# Pairing a minibinder with an exposed strand of HypA

An exposed β-strand poses an awkward chemical problem. Its backbone offers hydrogen bonds to almost any other strand, so a partner must find the register through side chains. On this site of the bacterial hydrogenase maturation factor HypA, those side chains mix hydrocarbon with charge, and a helix runs alongside.

Target sequence: MHELSLAMDLVEQLTEVAARENASAVTGIHVVIGAMSGVERIPFEFAFPEAARNTPMEGAVLNIEEVPVVIRCSDCCLETEIHNLLMVCPWCNSVSVEVIQGKEFIIKSMEIR

Starting 81-residue minibinder: QEERRLHLVAAYALAERFGPERLQIRLVDDDDSTVVHFPVPADDDSYRIFILTVRDSADEAEVDRRVEEALAEVEEALRAQ

Predicted structure:
């Protein structure tokens, strides 16, 4: 449900891009999904073909790039990948951290003819 | 808005480096965001459109990072030709 709604919104946006570029077909789409985005890759992969049905994106190759969570610590100024779901700097144990990567759900590129 | 314009200037500086024959930038105004398209030729008869969306609500650090990443990927794609 959630991933289908996201796929439909994406297809709507990319259909406008394809029209503006006078594309006859979209052959590929590159999407970035962050580990903290709330979007799960597999459900999104199943949802995308349905959302793309009867659009210029029908049959397009969907390429998904998954990216990890990266935090920046304001106390020690280091940027670190984390995989443990804890928002704590692993080097100095500060809780003053900011997520700088991992929340993404974005289109990075599309291939058109 | 002024910081976002500076990042767009950086994108146009890359377009000048590679020339309009190899890189064209399209700006698409939207109510709450600026969308930049970087059409790059790929295989014969095809293009890869790199898309960068900058929302009014994004903080400056996130915008800077995403602009630099997008421009680096476009530069790599153009260099590979």

All structures and outcomes here were computed, and none was tested by experiment.

The binder's third strand began paired with HypA's Lys108 to Ile112, while its first two strands faced the helix bearing Val17, Arg20 and Glu21. Each design was compared with the best so far, the template. Swapped residues are always the binder's, and the partners they touch are HypA's.

## Tyr47Leu/Ile49Gln

Tyr47 packed against HypA's Ile112 and paired with its backbone. Ile49 paired with Met110 and touched Glu21, Met110 and Ile112. The prediction classed these swaps as sharply affinity-reducing. No reliable pose emerged. A polar amide probably suited the greasy Met110 and Ile112 poorly, although neither swap was tested alone.

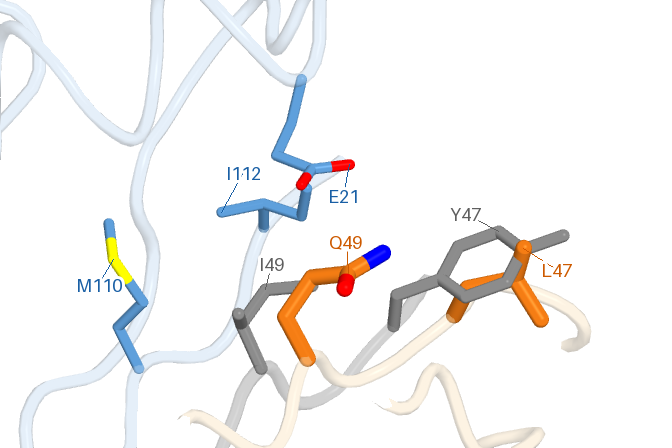
Ile49Gln/Tyr47Leu overlaid on the template's pose near Glu21, Met110 and Ile112, with old side chains gray, new ones orange and target residues blue. Here and below, any dashes link polar atoms that lie close in one sampled model; some don't hold up in repeat predictions, and the text doesn't count them.

## His37Asn/Asp43Pro/Tyr47Arg/Glu73Ala

His37 rested on HypA's Val17, Asp43 had no steady partner, Tyr47 lay against Ile112, and Glu73 formed a salt bridge with Lys108. So edited, the binder was expected to bind about as strongly. Arg47 kept the Ile112 contacts and engaged both the carboxylate and backbone of Glu21. Asn37 only grazed the helix and Ala73 lost its partner, so gains and losses may have cancelled.

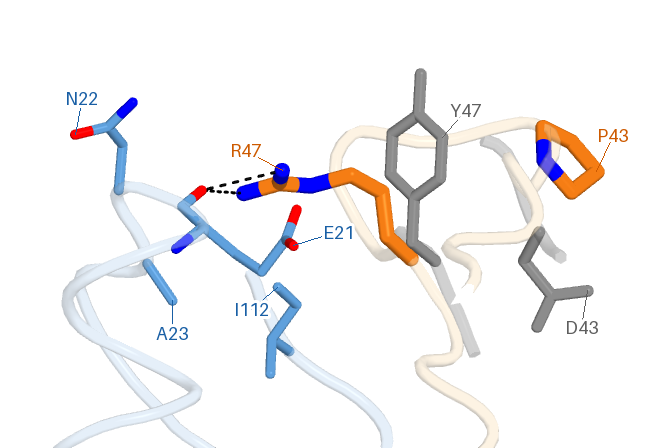
Tyr47Arg/Asp43Pro with target Glu21, Asn22, Ala23 and Ile112.

## Asp45Trp/Phe50Gln

Asp45, in a loop, brushed HypA's Ile112 and Arg113, and Phe50 packed on Ser109. The swaps greatly weakened predicted binding. The model found no convincing pose. Losing the phenyl ring may have unsettled the pairing strand, or the bulky indole may have crowded the loop.

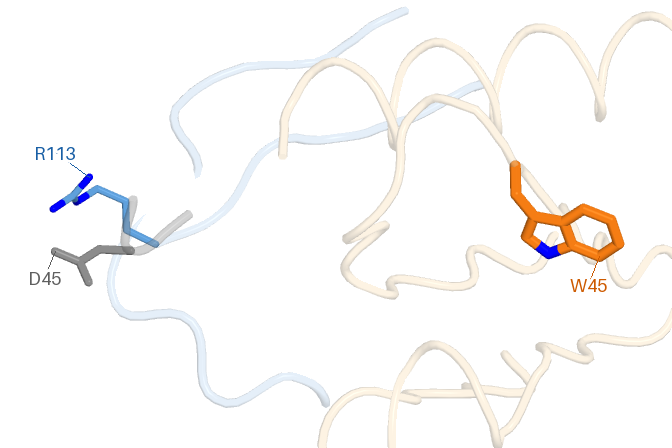
Asp45Trp overlaid on the template's pose near target Arg113.

## Tyr47Phe/Ile51Leu/Arg65Lys/Glu73Leu

Tyr47 and Ile51 paired with HypA's Ile112 and Lys108, with Ile51 also touching Ile107 and Met110. Arg65 hydrogen-bonded to the Ile100 backbone, and Glu73 bridged to Lys108. This variant was dropped as a weaker predicted binder. Although three swaps looked conservative, the pose became uncertain, leaving no contacts to explain the loss.

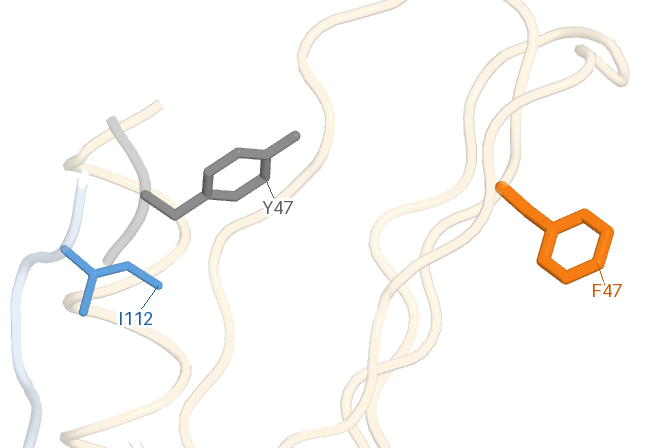
Tyr47Phe overlaid on the template's pose near target Ile112.

## Tyr47Arg/Glu68Ala/Glu73Asp/Glu76Ala

Tyr47 lay on HypA's Ile112. Glu73 bridged to Lys108 but sat near the like-charged Glu65, while Glu68 and Glu76 had no regular partners. The set was computed to be affinity-enhancing and became the template.

Arg47 again gripped Glu21 while holding Ile112, a job suited to a long aliphatic stem with a charged tip. The shorter Asp73 only skimmed Lys108 but was no longer close to Glu65. Since Arg47 had already appeared without net benefit, the gain probably depended on its companions too.

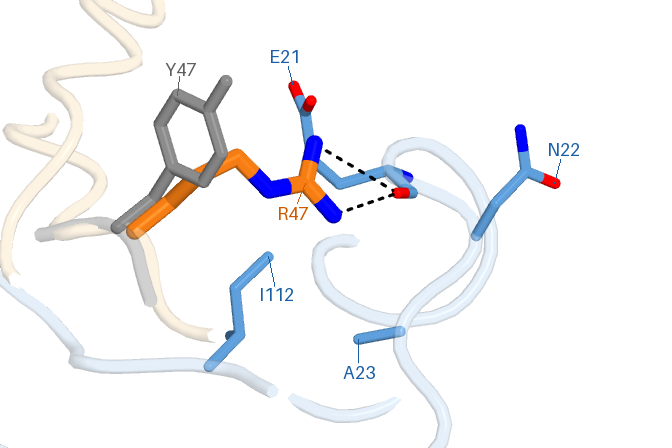
Tyr47Arg with target Glu21, Asn22, Ala23 and Ile112.

## Arg26Met/His37Asp/Arg48Met/Ile51Val

Arg26 and Arg48 formed salt bridges with HypA's Glu21 and Glu111. His37 touched Val17, and Ile51 touched Ile107 and Met110. With these swaps, the binder was expected to hold less tightly. The methionines found packing partners, but both bridges vanished, Asp37 left Val17, and Val51 fell short of Met110. The new packing apparently could not repay those losses.

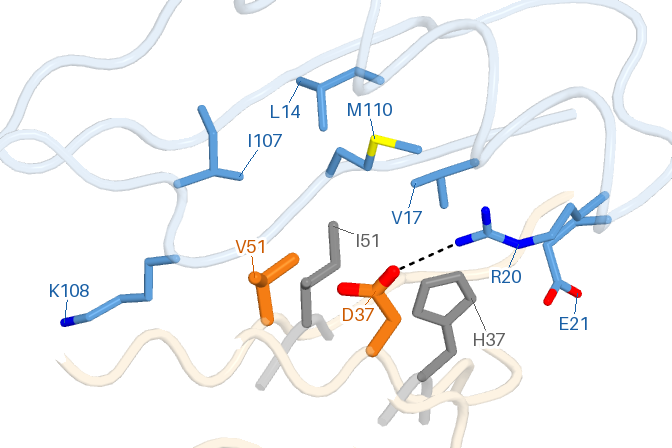
Ile51Val/His37Asp with target Val17, Glu21, Ile107 and Met110.

## Arg26Tyr/His37Lys/Arg47Leu/Ile51Trp

Both arginines bridged to HypA's Glu21, His37 sat on Val17, and Ile51 lay against Ile107 and Met110. The swaps left predicted binding essentially unchanged. Tyr26 hydrogen-bonded to Glu21, Leu47 held Ile112, and Lys37 barely reached Val17. Trp51 spread across Leu14, Val17 and Ile107 through Met110. Its broad hydrophobic contact, along with new salt bridges elsewhere, may have offset the lost bridges and the loosened packing of the binder's Ile49.

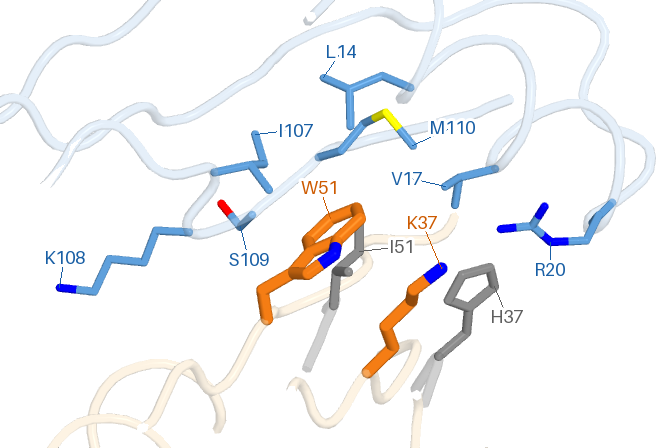
Ile51Trp/His37Lys with target Leu14, Val17, Ile107 and Met110.

## Arg26Met/Ser46Leu

Arg26 bridged to HypA's Glu21, and Ser46 lightly touched Glu111 through Arg113. The variant was set aside, with binding predicted to be weaker. Met26 packed on Arg20 and Leu46 on Arg113, while the binder's Ile51 lost Met110. Giving up a polar partner for Glu21 was a plausible cost, though Leu46 could have contributed.

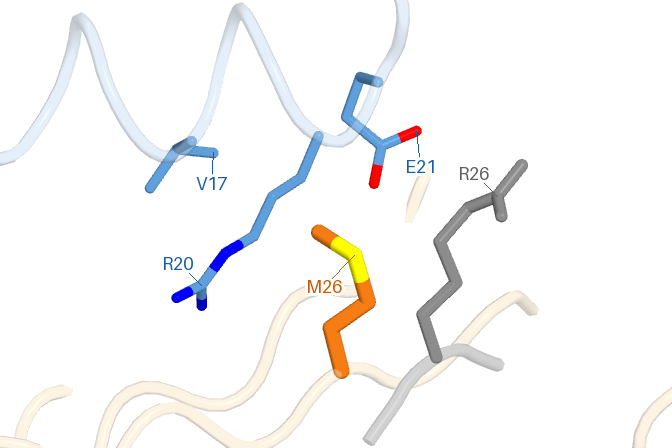
Arg26Met with target Val17, Arg20 and Glu21.

## His37Met/Ile49Lys

His37 contacted HypA's Val17, and Ile49 packed among Glu21, Met110 and Ile112. In the model, this pair was strongly affinity-reducing. No dependable pose remained. Even with Glu21 nearby, a lysine charge was probably unwelcome against the hydrophobic face of the strand.

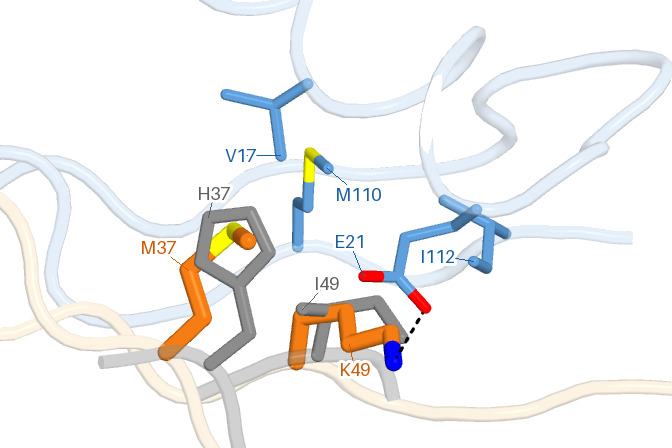
Ile49Lys/His37Met overlaid on the template's pose near target Val17, Glu21, Met110 and Ile112.

## Val9Gly/Pro39Ile

Val9, in the first helix, made no steady contact with HypA, and Pro39, in the second strand, just grazed Glu21. Edited this way, the binder was predicted to bind far more strongly, and it became the template.

Ile39 packed on Glu21, which the binder's Ile49 no longer touched, and Gly9 stayed off the target. Replacing proline restores a backbone NH, and β-branched residues favor strands, so a better-formed sheet was a reasonable explanation. The modest contact changes hardly accounted for so large a gain, and an indirect effect of Gly9 remained possible.

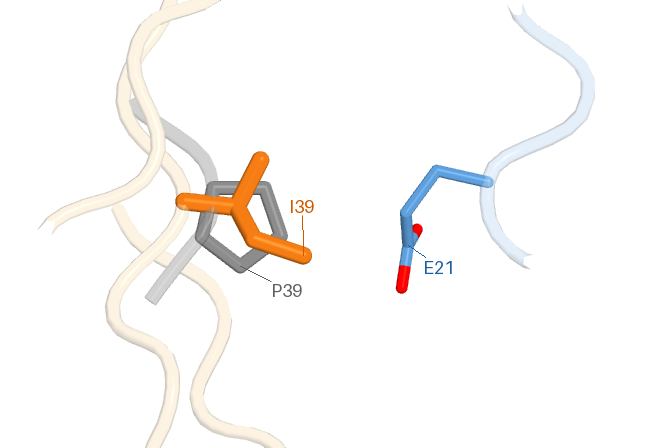
Pro39Ile with target Glu21.

## Arg26Glu/His37Ile/Phe50Trp/Asp73Leu

In the new template, Arg26 bridged to HypA's Glu21 and Asp73 to Lys108, while His37 touched Val17 and Phe50 touched Ser109. These swaps severely weakened computed binding. Glu26 gained a bridge to Arg20 but faced the like charge of Glu21, and Ile37 lost Val17. Trp50 and Leu73 still touched their partners. Charge repulsion was a likely contributor.

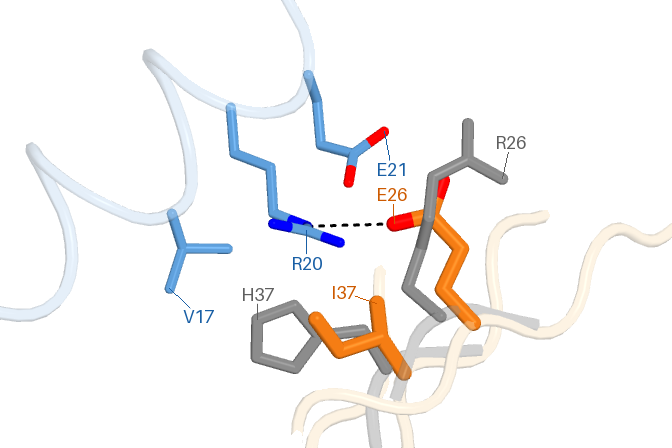
Arg26Glu/His37Ile with target Val17, Arg20 and Glu21.

## Ile49Lys/Phe50Leu

Ile49 paired with HypA's Met110 and packed on Met110 and Ile112, while Phe50 lay over Ser109. The variant was discarded as a much poorer predicted binder.

The pose shifted. Leu50 took over the former contacts of Ile49, Lys49 moved onto Glu111, and the binder's Arg47 lost its backbone bonds to Glu21 and Ile112. The strand seemed to have slipped register to keep hydrocarbon against the hydrophobic patch.

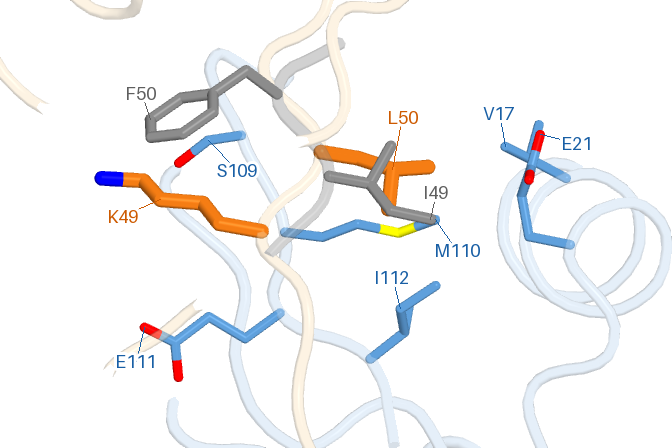
Ile49Lys/Phe50Leu with the template overlaid on the variant's pose, near target Ser109, Met110, Glu111 and Ile112.

## Arg26Tyr/Ser46His/Arg47Lys/Ile49Thr

Both arginines engaged HypA's Glu21, Ser46 hydrogen-bonded to Glu111, and Ile49 covered Met110 and Ile112. The combination came out as heavily affinity-reducing in the prediction. Lys47 preserved the arginine's contacts, but Tyr26 left Glu21 and His46 moved to Arg113. Thr49 kept its backbone pairing and hydrogen-bonded to Glu21, yet lost the hydrophobic packing, which suggested that pairing alone was insufficient.

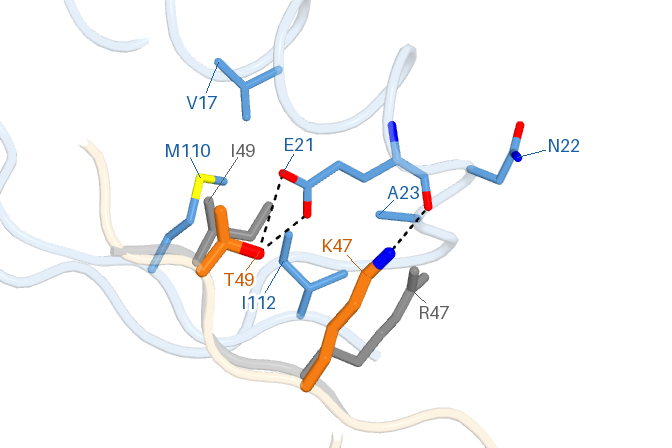
Arg47Lys/Ile49Thr with target Glu21, Met110 and Ile112.

## Arg26Tyr/Arg48Glu/Ile51Gln/Asp73Ser

Arg26 and Asp73 bridged to HypA's Glu21 and Lys108, Arg48 packed on Ser109, and Ile51 paired with the Lys108 backbone. Carrying these swaps, the binder was modelled to bind less strongly. Glu48 hydrogen-bonded to Ser109 and Gln51 kept the pairing, but Tyr26 and Ser73 made only glancing contact. Losing both bridges together may have outweighed the new bond.

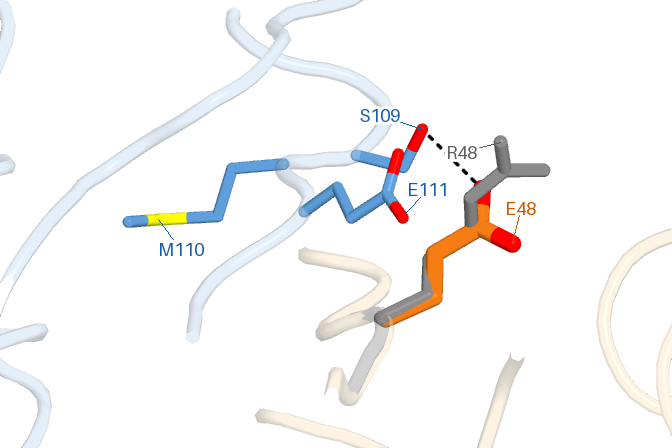
Arg48Glu with target Ser109, Met110 and Glu111.

## Ile39Val/Ser46Thr/Arg48Lys/Asp73Leu

Ile39 packed on HypA's Glu21, Ser46 bonded to Glu111, Arg48 touched Ser109, and Asp73 bridged to Lys108. The swaps made little difference to predicted binding. Val39 scarcely reached Glu21, Thr46 lay on Arg113, Lys48 touched Ser109 and Glu111, and Leu73 packed on Lys108. The bridge thus looked dispensable, and strand preference may have mattered more than reach at position 39.

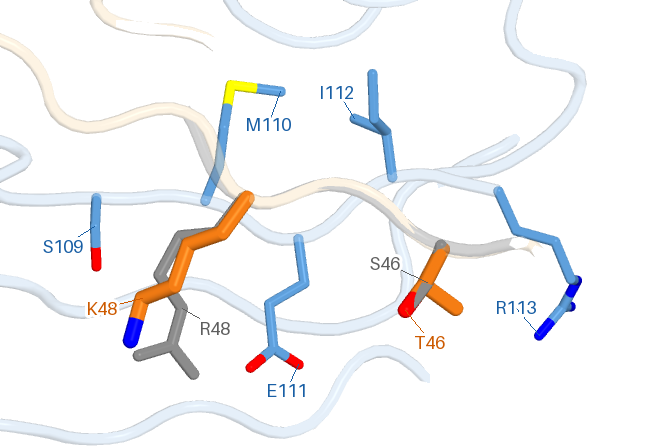
Arg48Lys/Ser46Thr with target Ser109, Glu111 and Arg113.

## Asp29Asn/Arg47Glu/Ile49Ala/Ile51Ser

Asp29 had no steady partner. Arg47 bridged to HypA's Glu21, and it joined Ile49 and Ile51 in pairing with Ile112, Met110 and Lys108, respectively. This variant was rejected, its predicted binding far weaker. No trustworthy pose was found. The swaps presumably set an acid against Glu21 while stripping hydrocarbon from the pairing strand.

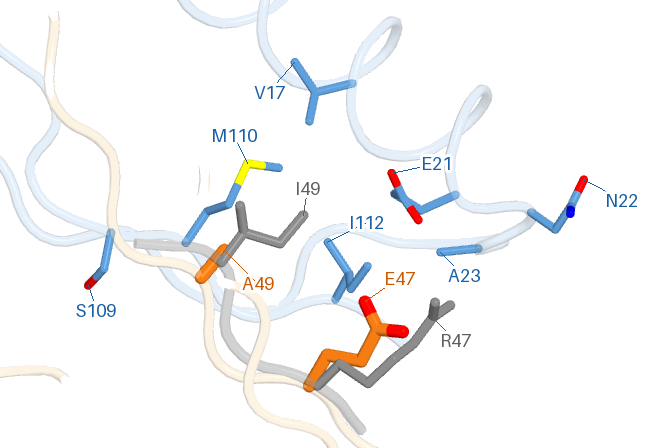
Arg47Glu/Ile49Ala overlaid on the template's pose near target Glu21, Met110 and Ile112.

## Leu6Pro/Asp44Gly

Neither Leu6, in the first helix, nor Asp44, in a loop, made lasting contact with HypA. The pair was computed to be roughly affinity-neutral. Both replacements also stayed off the target, which probably explained the tolerance, although proline can disrupt a helix.

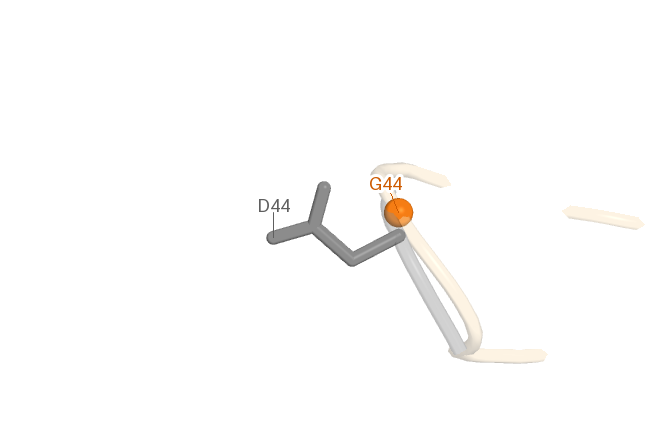
Asp44Gly, with no target residue close enough to draw.

## What the predictions favor against HypA

The best design combined Tyr47Arg/Glu68Ala/Glu73Asp/Glu76Ala with Val9Gly/Pro39Ile. Its modelled interface was confident, and it was predicted to bind far better than the start.

Final sequence: QEERRLHLGAAYALAERFGPERLQIRLVDDDDSTVVHFIVPADDDSRRIFILTVRDSADEAEVDRRVAEALADVEAALRAQ

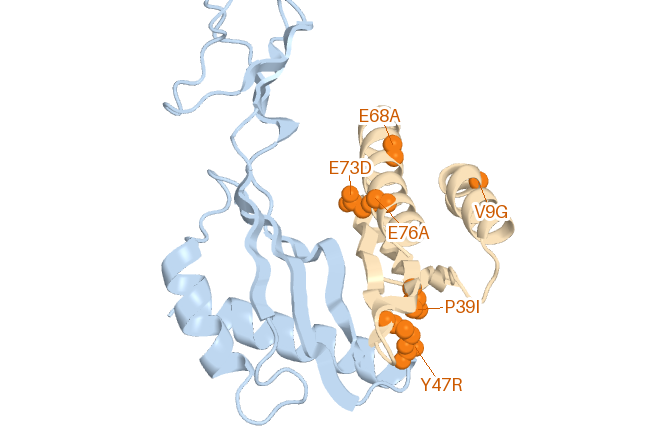
The final complex, with HypA pale blue, the binder pale orange and side chains that differ from the start as orange spheres.

Because swaps always came in groups, these preferences were inferred. The predictions favored a strand pairing binder positions 47, 49 and 51 with HypA's Ile112, Met110 and Lys108. Position 49 wanted a hydrophobe such as isoleucine, since every design making it polar, charged or small fared far worse. Phe50 was best retained, and position 51 accommodated isoleucine or tryptophan.

Against HypA's helix, the models favored arginines at binder positions 26 and 47 to meet Glu21, histidine at 37 on Val17, and a β-branched hydrophobe at 39. Positions 46, 48 and 73 allowed some substitution. The things to avoid were acids facing Glu21, several salt bridges lost without compensation, and polar side chains against Met110 and Ile112.